The target was an SRPBCC family protein from Micrococcaceae.

Target sequence: MGTAAKNDENTAYQASEHISLPVQRVWALLTDFTAAPLWLTGVTEMHADAPLGLGVELEVRMGEHMRTYTLAGFAPERELVISTGDGDVHTIYEYQLSPDAGGTLLTLTVQVVISSQVPGDGWDIRRAVADAESSQLPAFKGYAELAP

Starting binder sequence: SRREARRILRALRRIGRRLFPGYDPDDPDIDIELDSAEVERSGDDLWAKVEITYRARRRRTRYPLFLRGTPLDDDGDLEIRVLNIFLRGVEDLQ

This is the structural model for those sequences.
């Protein structure tokens, strides 16, 4: 853990939220993708057509727009990683769960991978992603703590 | 520019069903509209941040998209690839 280790240049956003539920429950809620529209603003449908695990595809609908994402990491009750692809620009959502003072600490790290072919001076892609995703964990907390 | 915007819109419509499964260019109640485009060229490629509106079944939904366009053999056409950078790409529609 040196000074150089505090920065990952792909990282666009990182935040943590304490959720007053056990890790097993937070994991169940986080991975119940059919309920994702209740807390992911703009998502109107989300599901997998196969049992969850590494490499499984998620179908995500945002109104009339459909996208397919991939589970790039799946460690029950510890880690969920969702990748938007592997092209010139893609985003990796990493959720880490750990026990915390009678509940769960949920940490979201959002990385935007950008190939050298992308013009760096014309866009601030990482800032746009950070702005879009900064409300995600508070929304999940509200949803999780009210879910039956 | 207007020329670049027209090329982008034409390309978006050409892949419209891949973006929006219900897209039908022959249905007057369905359309893809290009609201804005910030374009930058890098080598032979055109890179753009766009705002589009998808209109279907009396609903209008705005989508921010990032895309890469490469020239096809026809000067008027682009092959476009939408850059898949948001888990939830729709933020600004009321």
């Amino acid at each position: 853990m040196g000074t150089a280790a505090k920065n990952d240049e792909n990282t666009a956003y990182q935040a943590s939220e304490h959720i007053s539920l056990p890790v097993q429950r937070v994991w169940a809620l986080l991975t119940d993708f059919t309920a994702a529209p209740l807390w992911l603003t703009g998502v109107t449908e989300m599901h997998a057509d196969a049992p969850l695990g590494l490499g499984v595809e998620l179908e995500v609908r945002m109104g009339e727009h459909m996208r397919t994402y991939t589970l790039a990491g799946f460690a029950p009750e510890r880690e969920l990683v969702i990748s938007t692809g592997d092209g010139d620009v893609h985003t990796i959502y990493e959720y880490q769960l750990s026990p915390d003072a009678g509940g769960t600490l949920l940490t979201l790290t959002v990385q935007v991978v950008i190939s050298s072919q992308v013009p760096g001076d014309g866009w601030d892609i990482r800032r746009a992603v950070a702005d879009a995703e900064s409300s995600q964990l508070p929304a999940f907390k509200g949803y999780a703590e009210l879910a039956p | 520019s207007r020329r670049e915007a027209r090329r982008i819109l034409r390309a978006l419509r050409r892949i419209g069903r891949r973006l929006f499964p219900g897209y039908d260019p022959d249905d007057p109640d369905i359309d893809i509209e290009l609201d804005s485009a910030e374009v930058e060229r890098s080598g032979d490629d055109l890179w753009a941040k766009v705002e589009i509106t998808y209109r279907a079944r009396r609903r209008r939904t705005r989508y921010p998209l990032f895309l890469r366009g490469t020239p096809l053999d026809d000067d008027g056409d682009l092959e476009i690839r939408v850059l898949n950078i948001f888990l939830r790409g729709v933020e600004d529609l009321q």

All structures and changes in binding described here were predicted computationally, and none was measured in the laboratory.

The model indicated that F20V with L67K greatly weakened the interface relative to the starting design. Binder F20, in the loop after the first helix, had rested against target E64 and H65, whereas L67, on the third strand, only grazed target W123. The variant could not be placed reliably. Valine offers less surface than phenylalanine and lysine adds charge to a hydrophobic position, so either could have been responsible.

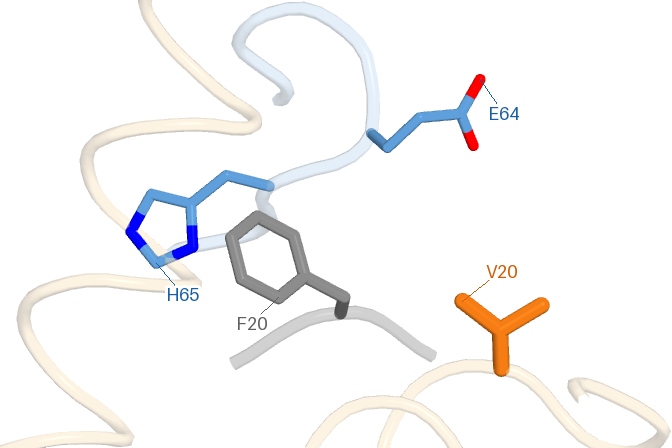
Binder replacement F20V beside target E64 and H65, with the old side chain gray, the new one orange and target residues blue. The close-ups each come from a single predicted structure, whose polar contacts are dashed; a bond that most other predictions lack is treated as absent in the text.

With R81S and I85F, the binder was expected to bind less avidly. Its R81, on the fourth strand, had made only glancing contact with target G87 and D88. Loop residue I85 had packed against target V89 and formed a backbone hydrogen bond to T91. A bulkier ring might have crowded that site, but no dependable complex emerged to show this.

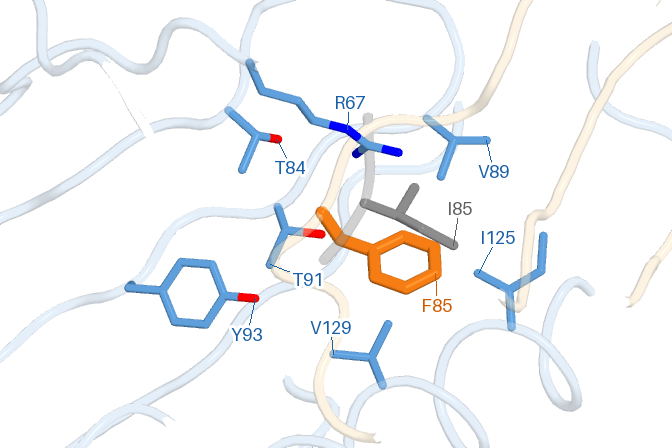
I85F near target V89 and T91.

As a result of W47M and R88K, predicted affinity fell sharply. Binder W47, on the second strand, had covered target D88, Q117, V118, P119 and W123. Binder R88, in the C-terminal loop, had formed a salt bridge with target E133 and a hydrogen bond to S135. The new arrangement was uncertain, although methionine lacks tryptophan's broad face, and lysine retains arginine's charge with less hydrogen-bonding capacity.

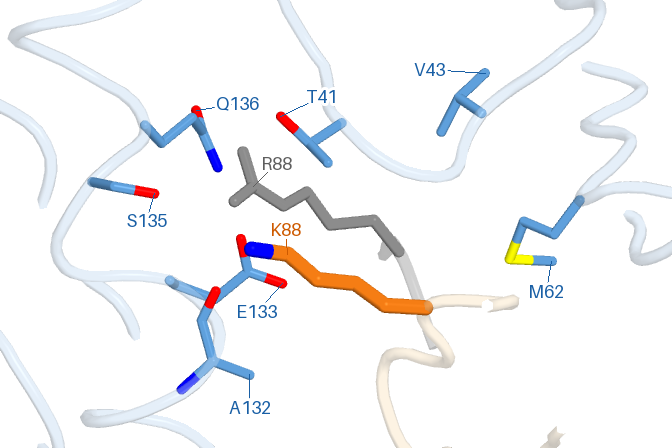
R88K near target T41, E133 and S135.

According to the model, P21W with R81E weakened the interface. Binder P21 had lain against target M66, and tryptophan would both enlarge this loop residue and release proline's constraint on the backbone. Glutamate at binder position 81 might also have been repelled by target D88. Without a reliable binding mode, neither explanation could be confirmed.

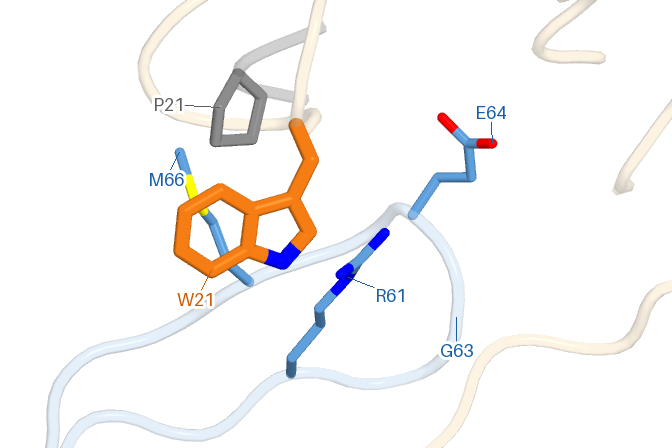
P21W near target E64 and M66.

With F20R and V82Q, the binder was predicted to bind far less avidly. Binder F20 again lost the ring that had met target E64 and H65, while V82, on the fourth strand, had only brushed target R67. Both replacements exchanged hydrophobic side chains for polar ones, and the model found no convincing placement.

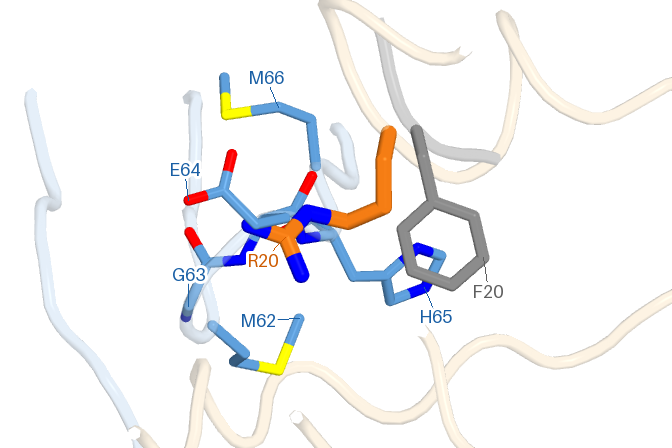
F20R beside target E64 and H65.

After L87S and E91D, predicted affinity held roughly steady, and the starting design remained the current lead. Binder L87 had packed against target L40, Y69 and Y93, but the smaller serine met M62 as the binder shifted. Binder position 91 made no lasting contact in either form. Binder W47 lost target D88 and W123, while binder R81 gained a salt bridge to D88, so losses and gains may have balanced.

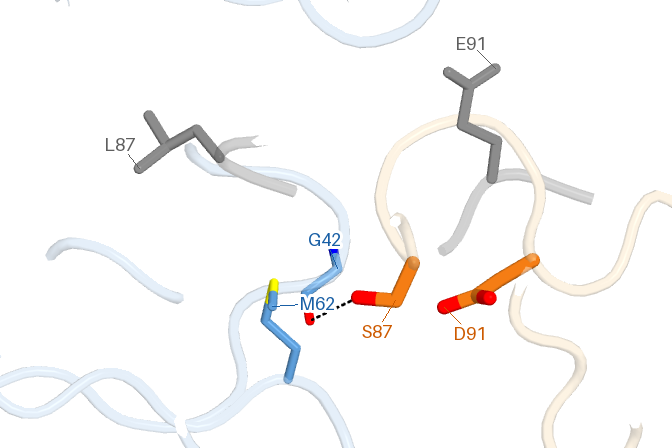
L87S and E91D, with target G42 and M62.

In the model, E40M with E91W weakened the interface. Binder E40, on the first strand, had packed against target P119, whereas E91 had no consistent partner. Both replacements removed negative charge and added hydrophobic surface, but the resulting complex was too uncertain to explain the decline.

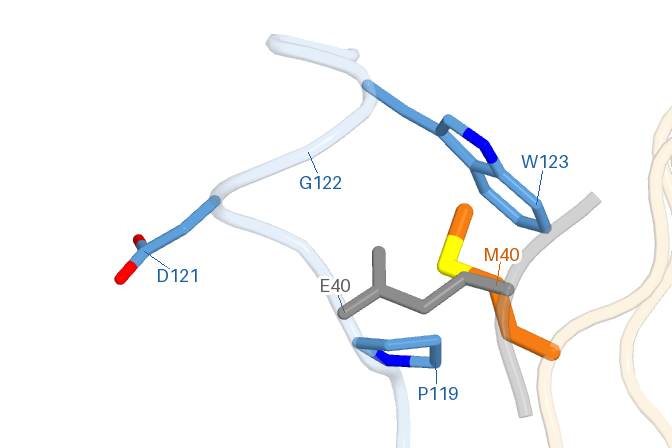
E40M near target P119 and W123.

With W47M and R88I, the binder was expected to bind much less avidly and could not be positioned with confidence. Isoleucine could not reproduce binder R88's polar bonds to target E133 and S135. However, retaining the charge with lysine had fared similarly, which cast suspicion on the shared W47M without isolating it.

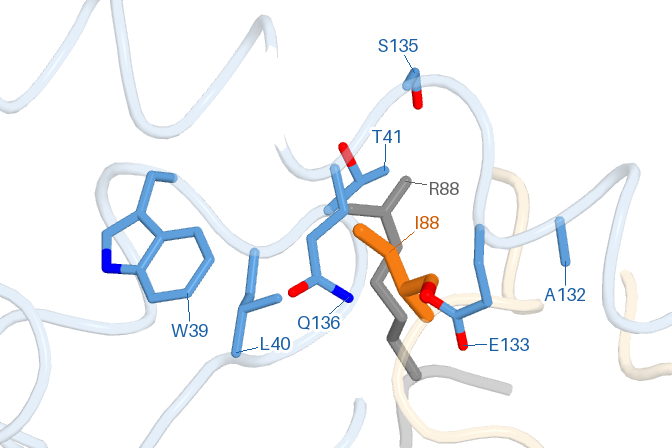
R88I near target L40, E133 and S135.

As a result of N84Q and L87A, predicted affinity rose greatly, and this variant became the current lead. Binder loop residue N84 had hydrogen-bonded to target R67 and T84. In a shifted complex, the longer glutamine instead bonded to target T91 and packed against helical I125 and V129, while binder A87 met target M62. Binder R81 gained a salt bridge to target D88, and binder L83 packed against the same residue, although binder I85 and F86 lost backbone bonds to target T91 and Y69. L87S had accompanied several of the same gains without benefit, suggesting, though not proving, that glutamine's reach mattered.

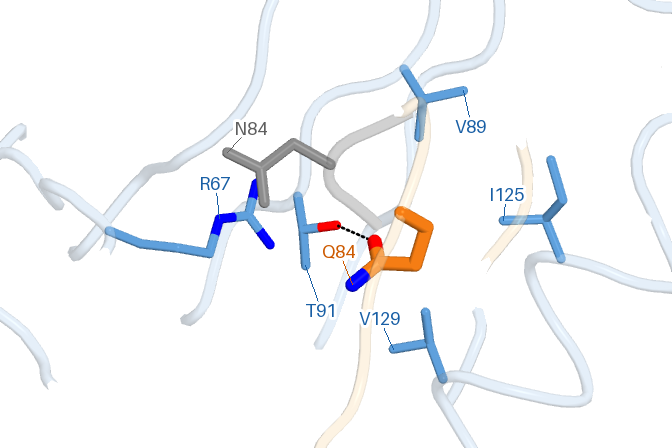
N84Q among target R67, T91, I125 and V129.

The model indicated that E38R with E40R left the interface about as strong as in the current lead, which was retained. Both positions lay on the binder's first strand. Position 38 remained unengaged, and R40 packed against target P119 as glutamate had. That contact therefore seemed to depend little on the sign of the charge.

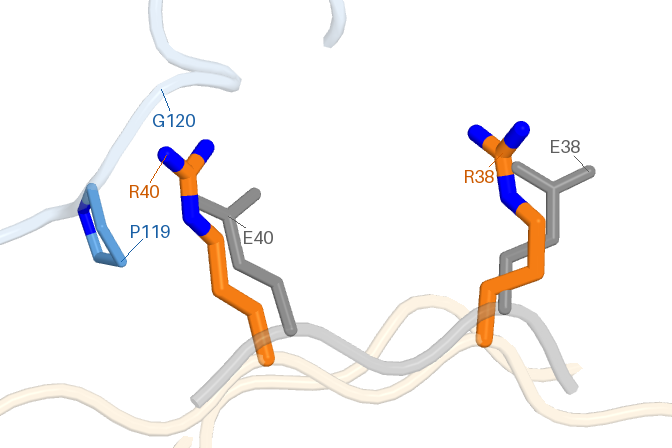
E38R and E40R, with target P119 and G120.

With E40Q and L83Q, the binder was predicted to bind less avidly. Its residue 40 moved from target P119 to W123. Binder Q83 kept leucine's contacts with target D88 and V89 and added hydrogen bonds to their backbone. Elsewhere, binder F66 and F86 found new partners, but R81 lost its salt bridge to target D88 and F86 lost target A132. The added hydrogen bonds apparently did not offset the losses.

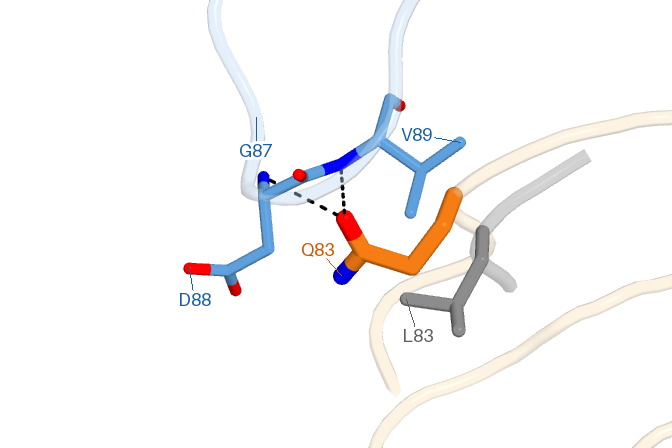
L83Q beside target G87, D88 and V89.

Following E40L and S42D, predicted affinity dropped steeply. Binder L40 likewise left target P119 for W123, and neighbouring D42 lost serine's marginal contact with P119. Although binder R41 reached that proline, binder P21, Q84 and I85 parted from target M66, V129 and R67, respectively. The disturbance thus seemed to extend well beyond the altered strand.

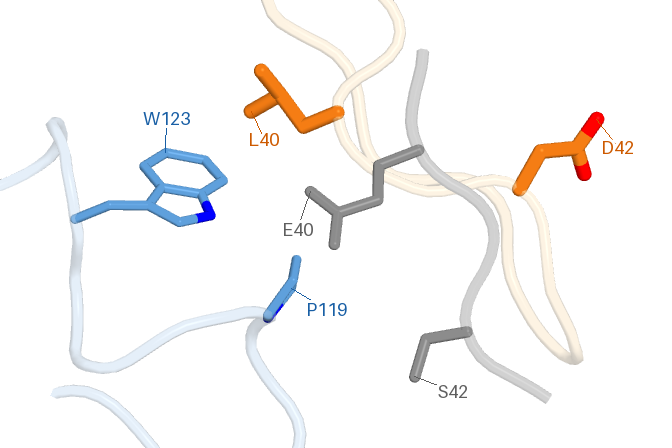
E40L and S42D, with target P119 and W123.

According to the model, Y63S with A87S greatly weakened the interface. Binder Y63, on the third strand, had packed against target H65 and hydrogen-bonded to the backbone of M62, E64 and H65. Serine kept a hydroxyl but only grazed H65, presumably being too short to present it to that backbone. Since binder S87 preserved alanine's contact with target M62, the missing tyrosine was the likelier cause.

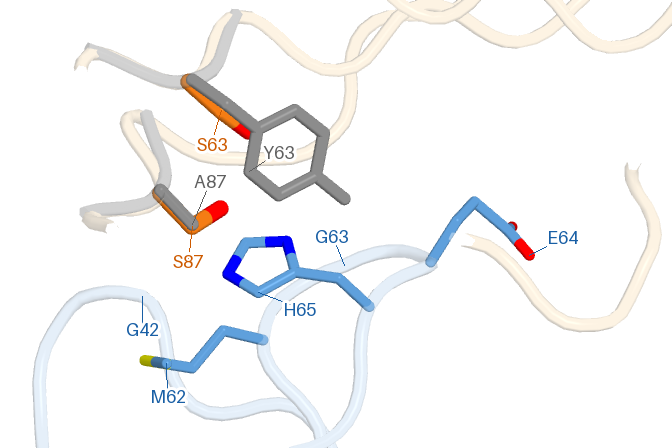
Y63S and A87S, with target M62, E64 and H65.

With L19V and R68L, the binder was expected to bind less avidly. In its first helix, V19 retained the backbone hydrogen bond to target H65. On its third strand, R68 had formed a salt bridge with target D88 and a hydrogen bond to Q117, whereas leucine merely packed against P119. The binder shifted, and its W47 left target Q117 and P119 for I125, suggesting that arginine had helped to hold this region in place.

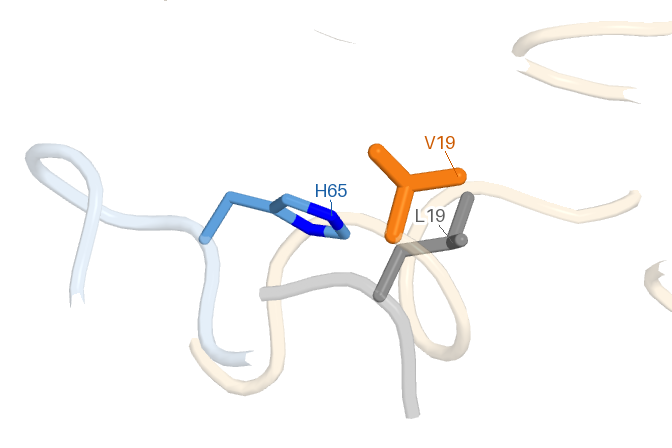
L19V beside target H65.

As a result of E38R and A87L, predicted affinity increased, and this variant became the current lead. Binder R38 again had no steady partner, while the restored L87 gave up alanine's contact with target M62 without forming a stable alternative. These contacts did not explain the improvement.

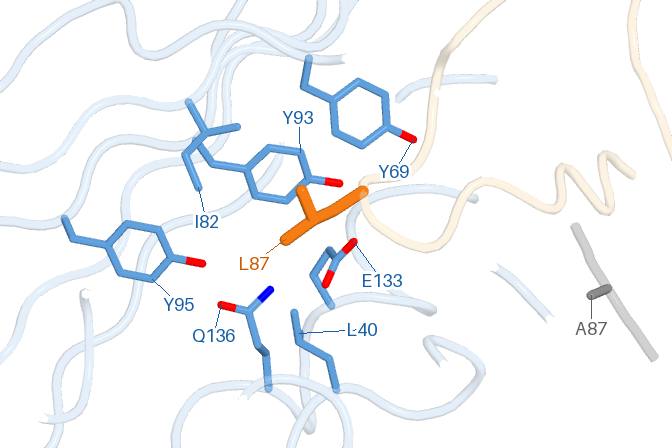
A87L, with target L40, Y69 and Y93.

The model indicated that F20K with E91Y greatly weakened the interface. Binder K20 lost the packing against target E64 and H65, and position 91 remained unengaged. Nearby, binder P21 and Y54 lost target M66 and E64, and binder Y63 lost its bond to the M62 backbone. A regained salt bridge between binder R88 and target E133 did not compensate. The phenyl ring had probably supported this whole cluster, consistent with the poor predictions for variants containing F20V or F20R.

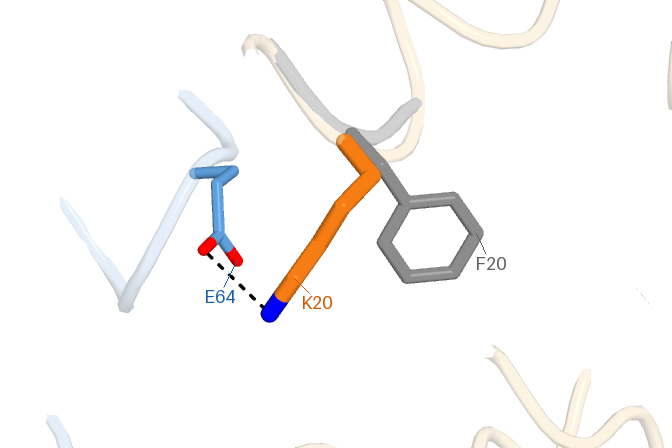
F20K near target E64.

The best design carried E38R and N84Q, with position 87 returned to its original leucine. It was predicted to bind far better than the starting design, through a confidently modelled interface.

Final binder sequence: SRREARRILRALRRIGRRLFPGYDPDDPDIDIELDSARVERSGDDLWAKVEITYRARRRRTRYPLFLRGTPLDDDGDLEIRVLQIFLRGVEDLQ

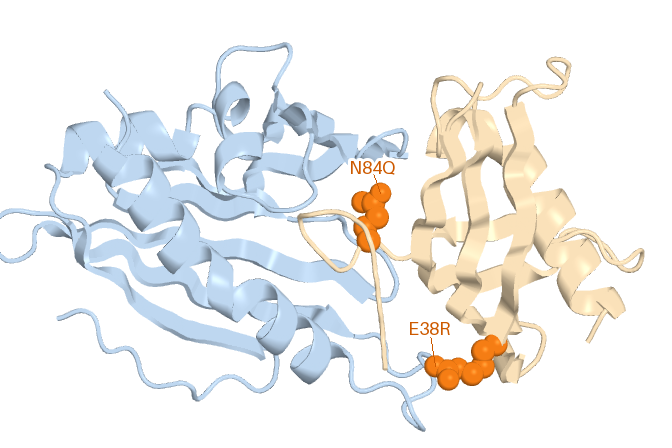
The final complex, with the target pale blue, the binder pale orange and side chains differing from the start shown as orange spheres.

Overall, the predictions favored aromatic side chains at binder positions 20 and 63, supported by L19, P21 and Y54, against the target segment from M62 to M66. They also favored broad rings at binder W47 and F66 against target W123 and its neighbours, with binder R68 supplying positive charge to target D88 and a hydrogen bond to Q117. Hydrophobic L83 and F86 in the binder's C-terminal loop covered target V89 and the helical surface of A128, V129 and A132. Glutamine was associated with better predictions at binder position 84, although it was not among the firm contacts of the final complex, and position 40 accepted glutamate or arginine against target P119.

Because replacements were always paired, these preferences remained inferences. The predictions argued against removing the rings at binder positions 20, 47 and 63, neutralizing positions 40 and 68, or making position 83 polar.